Redesigning a nanobody against MazF

The nanobody in these trials covers a patch of short strands and neighboring loops on MazF from Cyanobacterium aponinum, a surface of exposed backbone, hydrophobic side chains and scattered charges. Nothing here is measured: both structures and outcomes come from a predictive model.

Target: MSDFDVFPRQGEIYLCRASKQSGDTKKRPVVVVSLDVRNQYSSTVLVVPFSSFIEGIENNPCRVLVKKGEGGLMVDSVAMADLITNIKKNYLESSVYGVISQSYLTKIQRAISLSMGVFL

Starting nanobody: QVQLVESGGGLVQAGGSLRLSCGASGTTDGINSVGWYRQASGKQRELVASIYRNGVIRYADSVKGRFTISRDNAKNTVYLQMNSLKPEDTAVYYCKARENLEGGKLDYWGQGTQVTVSS

Co-folded model of the target and the binder:
Amino acid sequence: MSDFDVFPRQGEIYLCRASKQSGDTKKRPVVVVSLDVRNQYSSTVLVVPFSSFIEGIENNPCRVLVKKGEGGLMVDSVAMADLITNIKKNYLESSVYGVISQSYLTKIQRAISLSMGVFL
Amino acid sequence: QVQLVESGGGLVQAGGSLRLSCGASGTTDGINSVGWYRQASGKQRELVASIYRNGVIRYADSVKGRFTISRDNAKNTVYLQMNSLKPEDTAVYYCKARENLEGGKLDYWGQGTQVTVSS
Repeated sequence: MSDFDVFPRQGEIYLCRASKQSGDTKKRPVVVVSLDVRNQYSSTVLVVPFSSFIEGIENNPCRVLVKKGEGGLMVDSVAMADLITNIKKNYLESSVYGVISQSYLTKIQRAISLSMGVFL
Repeated sequence: QVQLVESGGGLVQAGGSLRLSCGASGTTDGINSVGWYRQASGKQRELVASIYRNGVIRYADSVKGRFTISRDNAKNTVYLQMNSLKPEDTAVYYCKARENLEGGKLDYWGQGTQVTVSS
């Protein structure tokens, strides 16, 4: 494998370390939402983090409930589309955790658009 | 735990076909994906194809259009149909199952099956 032959792809879920390594050892799942051409050639990717805190989700249209088992997630999780973040690829674990279905990716993409005031 | 048994390897002429099978036994409830990997002599093991519990399929670019991964849930078996085989496909093929854990992953590997493609 070369550096340019191995890259995270849109819809893939990775476990990711927090940016502050010394005090936080908990790995969190994130889904890659950026386009694959960007994922291949940039040192960074755009991700949406998941949280297991699901209370109040019905009141926040920028949050998408993703059921336990989808994408390999171990618990019901919230994709927090309003917290889309640019991160370095080397903060992702080297192997994929799971891959979400296209229907969930579409829901997350719509939630990202809504968080920016675009109504799809 | 999970045990994986590969079968279907062998010697085949270039342009030919083989179908590999990966039978799983044990407690498979936590398996999120099953994949085929291959390792040619002197090279690193590489992903060939994978299938996820939700039905998503991934292929290595070098095998797209020639190989097809599928599964039969009733038999707990994943298949790799390999068509239009080339000498560069010669390798030991391994089945891998991945169990997701909170904050981690656990891999189970088969022992591998040799595929040799003669010119």

Numbering runs sequentially along each chain, not by an antibody scheme. Residues are the binder's unless marked as the target's. Each trial modifies the current lead, initially the starting nanobody, and is compared with it.

Trial 1. Q: What do N54M and G103F do? In CDR2, N54 hydrogen-bonds to target E70 and the target V99 backbone; in CDR3, G103 grazes target L15 and K27. A: The variant is much less likely to bind, by the model, and has no reliable placement. Methionine cannot replace asparagine's hydrogen bonds, which may contribute.

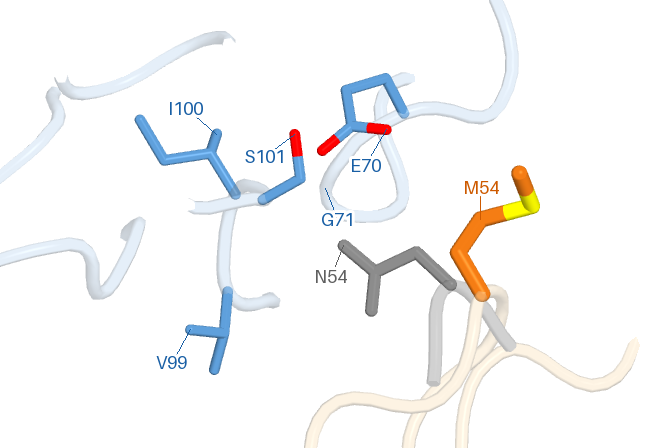
N54M overlaid on the earlier pose near target E70 and V99, with the old side chain gray, the new orange and target residues blue. These views use one predicted model apiece and draw its polar contacts as dashes; the description keeps to bonds found in a majority of the models.

Trial 2. Q: What about N100Q and L101F in CDR3? N100 rests against target G72 and Y97 and hydrogen-bonds to their backbones, while L101's backbone bonds to target Y97. A: Predicted binding becomes far less likely, and the pose is uncertain. Two larger neighbors may crowd this close approach.

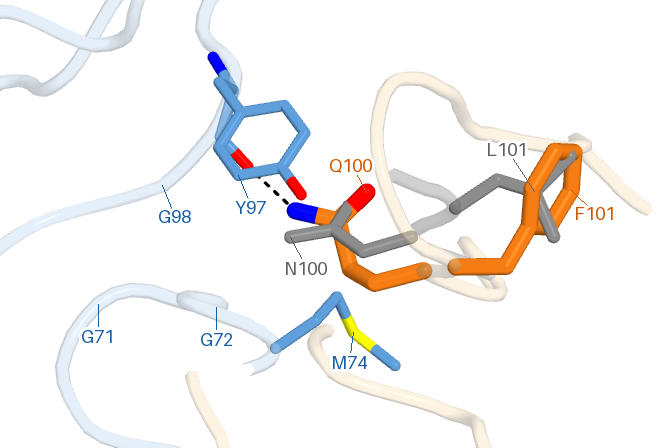
N100Q and L101F beside target G72, M74 and Y97.

Trial 3. Q: How do Y52D and R58I fare in CDR2? Y52 lies against target G98 and V99, and R58 forms a salt bridge with target E12. A: The model finds binding much less likely and cannot settle on a pose. Losing the ring, the positive charge or both could be responsible.

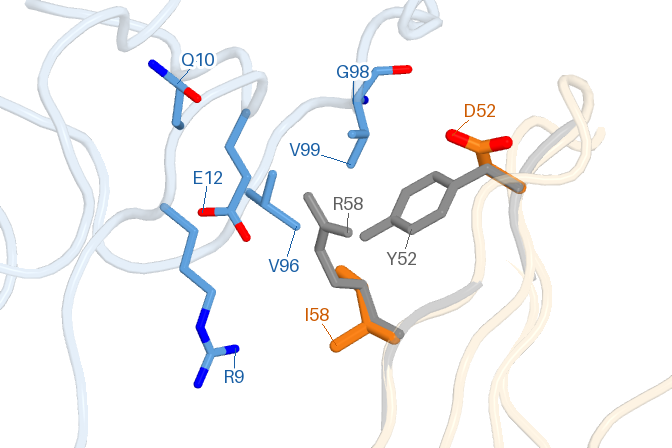
Y52D and R58I overlaid on the earlier pose near target E12, G98 and V99.

Trial 4. Q: What follows from N32S and R98P? N32, in CDR1, touches target G72 and hydrogen-bonds to the target G72 and Y97 backbones. R98, in CDR3, bonds to target S95 and the target V96 backbone. A: The modelled likelihood of binding falls steeply, with no dependable pose. Serine may be too short, or proline may distort the loop's base.

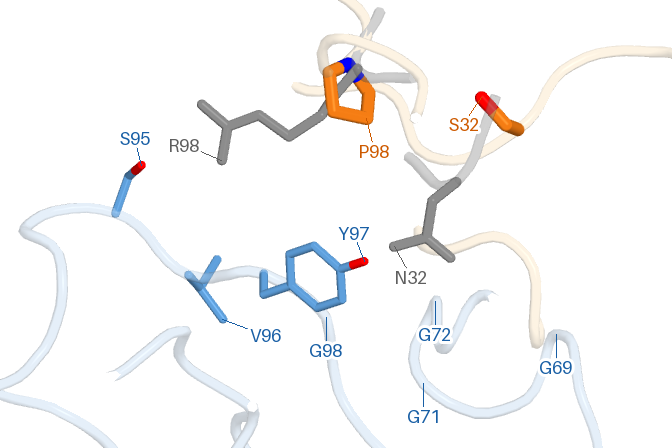
N32S and R98P overlaid on the earlier pose near target G72 and S95.

Trial 5. Q: And L101R with G104S? L101 bonds to target Y97 through its backbone, and G104, also in CDR3, brushes target L15 and Y97. A: This design is more likely to bind, by the model, and becomes the current lead. Both positions keep their contacts, and K105 now also leans on target S95. The loop may sit better, but the contacts explain little.

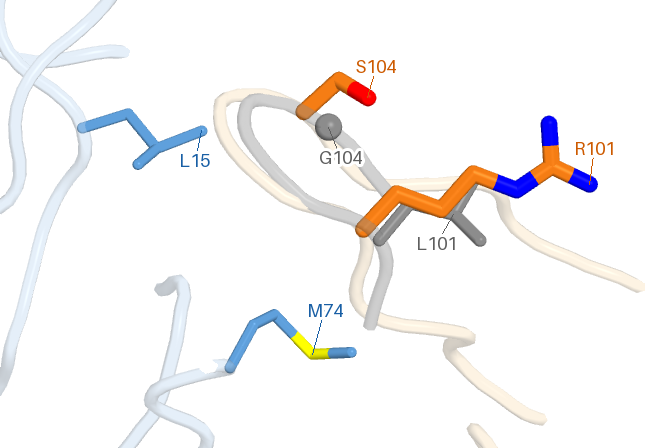
L101R and G104S near target L15 and M74.

Trial 6. Q: What happens with Y52F and R58E? In the current lead, Y52 covers target V96, G98 and V99, and R58 sits near the like-charged target R9. A: Binding is far less likely in the prediction, and no trustworthy pose emerges. Glutamate might suit target R9 but repel target E12; tyrosine's lost hydroxyl could also matter.

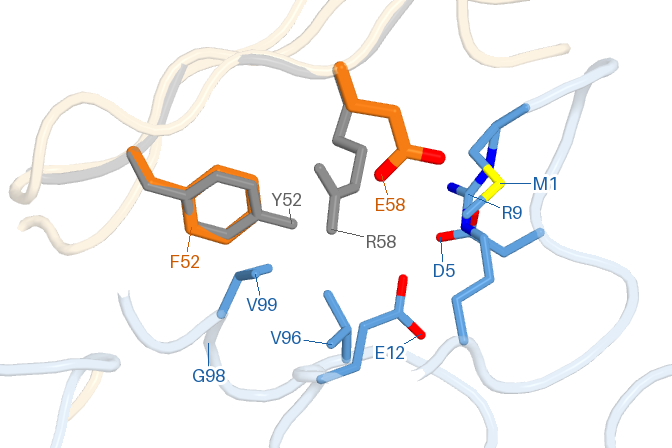
Y52F and R58E overlaid on the earlier pose near target R9, E12 and V99.

Trial 7. Q: What of N32E and R98M? N32 bonds to the target G72 and Y97 backbones, and R98 to target S95 and V96. A: By the model, binding is about as likely as before, so the lead stays. E32 holds target G72 but loses the bond to target Y97, while M98 nestles against target V96 and Y97. Hydrophobic contact may offset the missing hydrogen bonds.

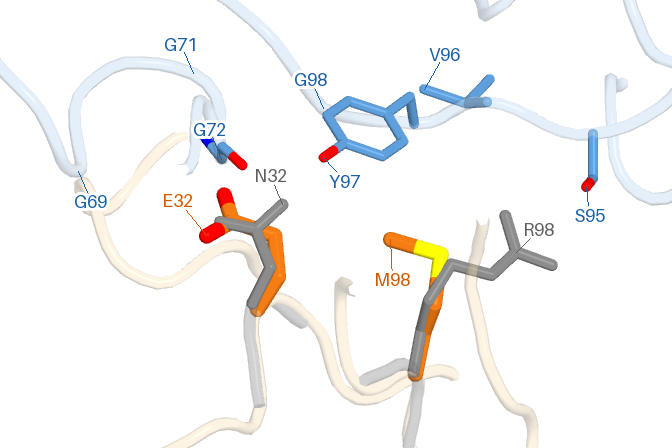
N32E and R98M near target G72, V96 and Y97.

Trial 8. Q: How do N54K and S104L turn out? N54 links target E70 and V99, whereas S104 only skims target L15 and Y97. A: The pair is much less likely to bind, by the model, which cannot place it reliably. Lysine could complement target E70 but may be too long to preserve asparagine's bonds; leucine adds bulk too.

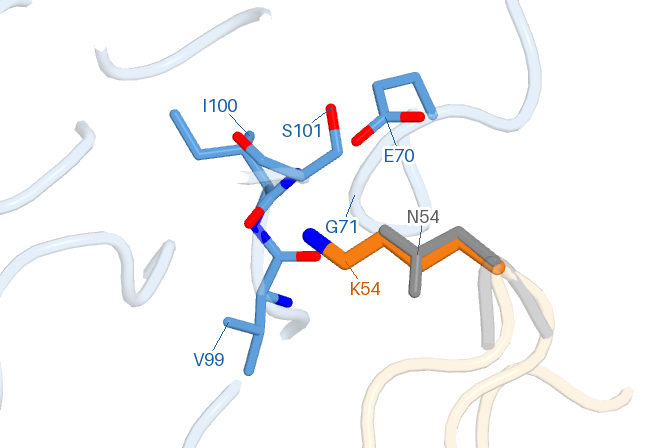
N54K overlaid on the earlier pose near target E70 and V99.

Trial 9. Q: What comes of R58Y and S104N? R58 neighbors target R9, and S104 lightly meets target L15 and Y97. A: The predicted chance of binding drops sharply, leaving the pose unresolved. Every replacement of R58 so far removes its charge, a possible cause, though each comes with another change.

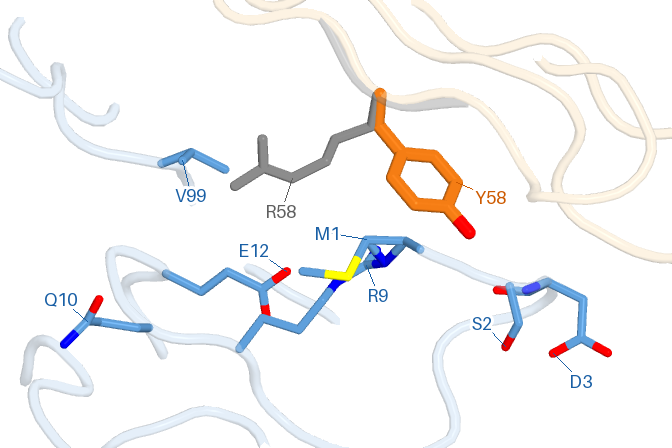
R58Y overlaid on the earlier pose near target R9, Q10 and E12.

Trial 10. Q: What do R98S and N100Q do together? R98 bonds to target S95 and V96, and N100 to the target G72 and Y97 backbones. A: They make binding far less likely, by the model. S98 has no lasting contact, and Q100 touches both old partners but bonds only to target Y97. R58 gains a bond to the target Q10 backbone, yet N32 loses contacts and K105 loses its salt bridge with target E93. The longer glutamine may unsettle its neighbors.

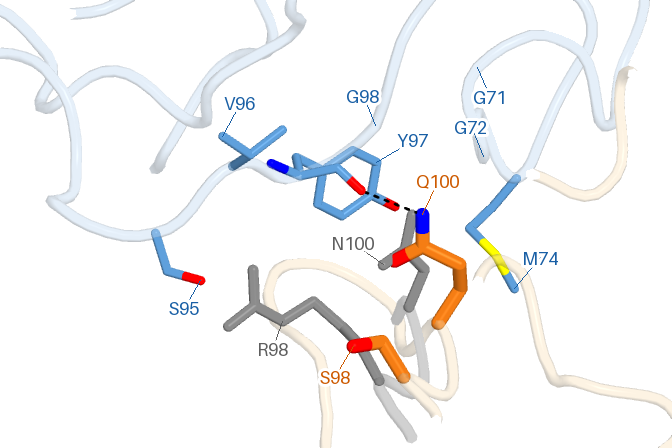
R98S and N100Q near target G72, S95 and Y97.

Trial 11. Q: What about R98N with G103Y? R98 bonds to target S95 and V96, while G103 just reaches target L15, K27 and Y97. A: The model rates this design more likely to bind, making it the current lead. Y103 rests against target K26 and R28, although N98 makes no persistent contact and K105's salt bridge goes. A ring against long, basic side chains plausibly outweighs those losses, but neither change is tried alone.

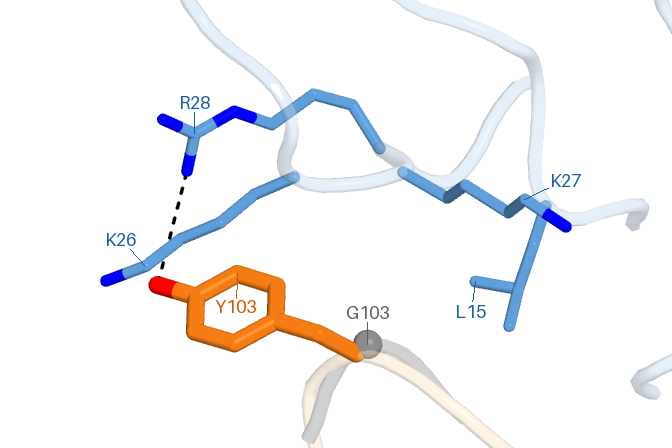
G103Y beside target K26, K27 and R28.

Trial 12. Q: How do N100Y and S104D fare? N100 now lies against target M74 and Y97, retaining its backbone bonds, and S104 grazes target L15 and Y97. A: Binding becomes much less likely, by the model, with no firm pose. Tyrosine may overfill the space at 100, though aspartate's new charge could share the blame.

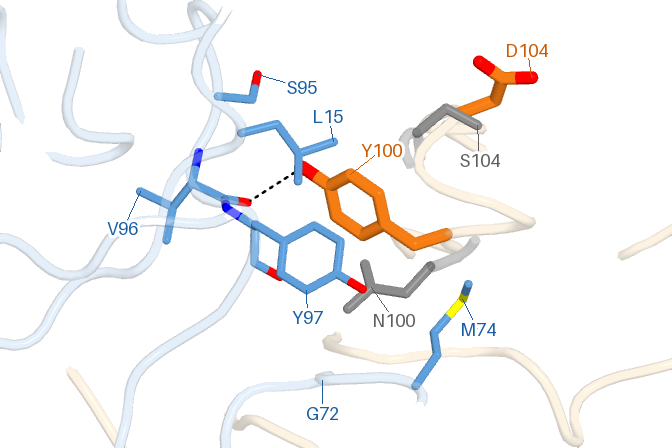
N100Y and S104D near target L15, M74 and Y97.

Trial 13. Q: And N32Y with N100F? N32 touches target G72 and bonds to the target Y97 backbone, which N100 also holds. A: This variant is far less likely to bind in the model, and its position is uncertain. Two rings probably demand too much room beside the target's backbone.

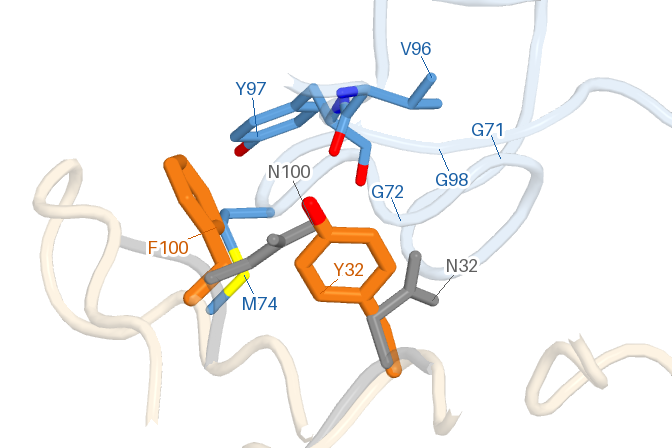
N32Y and N100F overlaid on the earlier pose near target G72 and Y97.

Trial 14. Q: What if N32Y accompanies S104K? N32 contacts target G72 and Y97, and S104 brushes target L15 and Y97. A: Again the predicted likelihood of binding plunges, without a credible pose. Tyrosine at 32 is common to this trial and the previous one, suggesting a poor fit there.

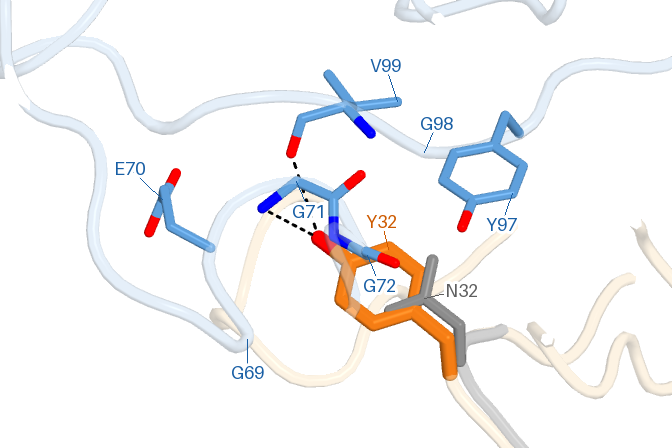
N32Y near target G71, G72 and Y97.

Trial 15. Q: What if S104K comes with N32D instead? The original residues are the same, N32 against target G72 and Y97 and S104 skimming target L15 and Y97. A: It is less likely to bind than the current lead, by the model, though the drop is milder. D32 touches and bonds to target G72 but lets go of target Y97, and K104 remains peripheral. N100 loses target M74, while K105 trades its bond to target S95 for the target V96 backbone. Only position 32 differs from trial 14, so aspartate is better tolerated than tyrosine here, probably for its size.

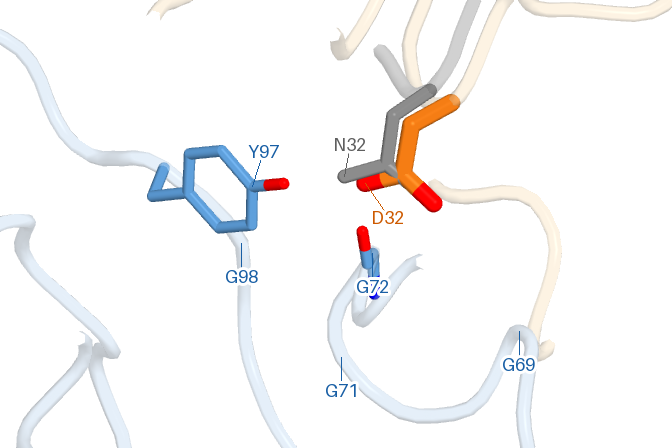
N32D near target G72 and Y97.

Trial 16. Q: What follows from N100P and K105Q? N100 bonds to the target G72 and Y97 backbones; K105, in CDR3, bonds to target S95 and lies along target S95, V96 and Y97. A: The result is more likely to bind, by the model, and takes over as the current lead. P100 fits against target G72, M74 and Y97. Q105 bonds to target E93 and the target S95 backbone, still touching target Y97. K96 and D107 gain bonds to target S95, while N32 loses its bond to target Y97. Compact proline may stiffen the loop as glutamine reshapes the polar network; their contributions cannot be separated.

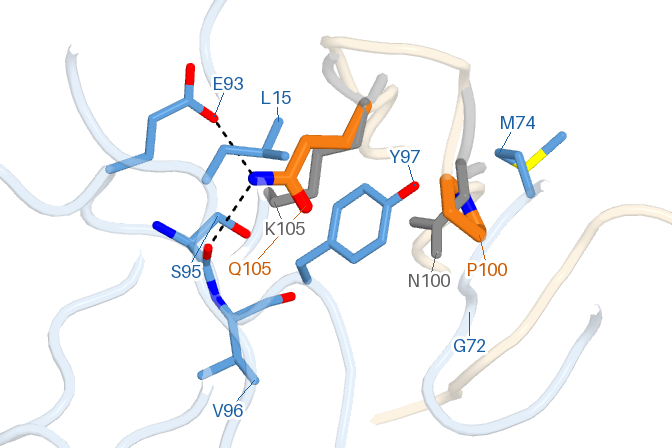
N100P and K105Q near target M74, E93, S95 and Y97.

The best design overall is that of trial 16, carrying R98N, N100P, L101R, G103Y, G104S and K105Q. The model places it confidently and finds it far more likely to bind than the starting nanobody.

Final nanobody: QVQLVESGGGLVQAGGSLRLSCGASGTTDGINSVGWYRQASGKQRELVASIYRNGVIRYADSVKGRFTISRDNAKNTVYLQMNSLKPEDTAVYYCKANEPREYSQLDYWGQGTQVTVSS

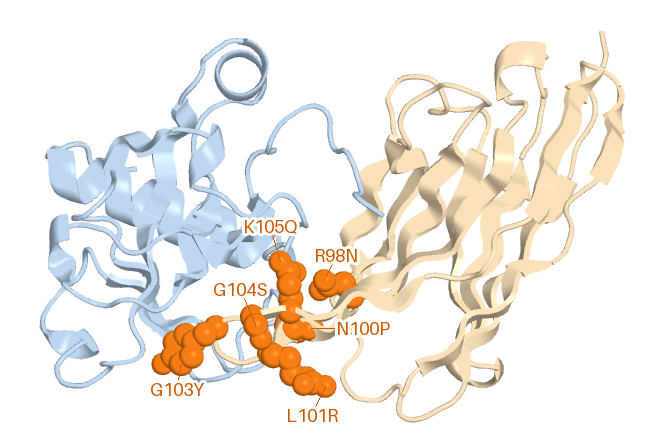
The final complex, with the target pale blue, the binder pale orange and changed side chains as orange spheres.

The predictions favor keeping CDR2's original chemistry: Y52 and V56 against target V99, N54 bonding to target E70 and V99, and R58 pairing with target E12 and the target Q10 backbone. In CDR3, they favor compact proline at 100 against target G72, M74 and Y97, a backbone bond from 101 to target Y97, and tyrosine at 103 against target K26. Polar side chains at 96, 105 and 107 surround target S95, and framework W109 meets target M1.

Because changes come in pairs, the cautions are tentative. The predictions argue against rings at 32 or 100, glutamine at 100, anything larger than serine at 104, and replacing Y52, N54 or R58.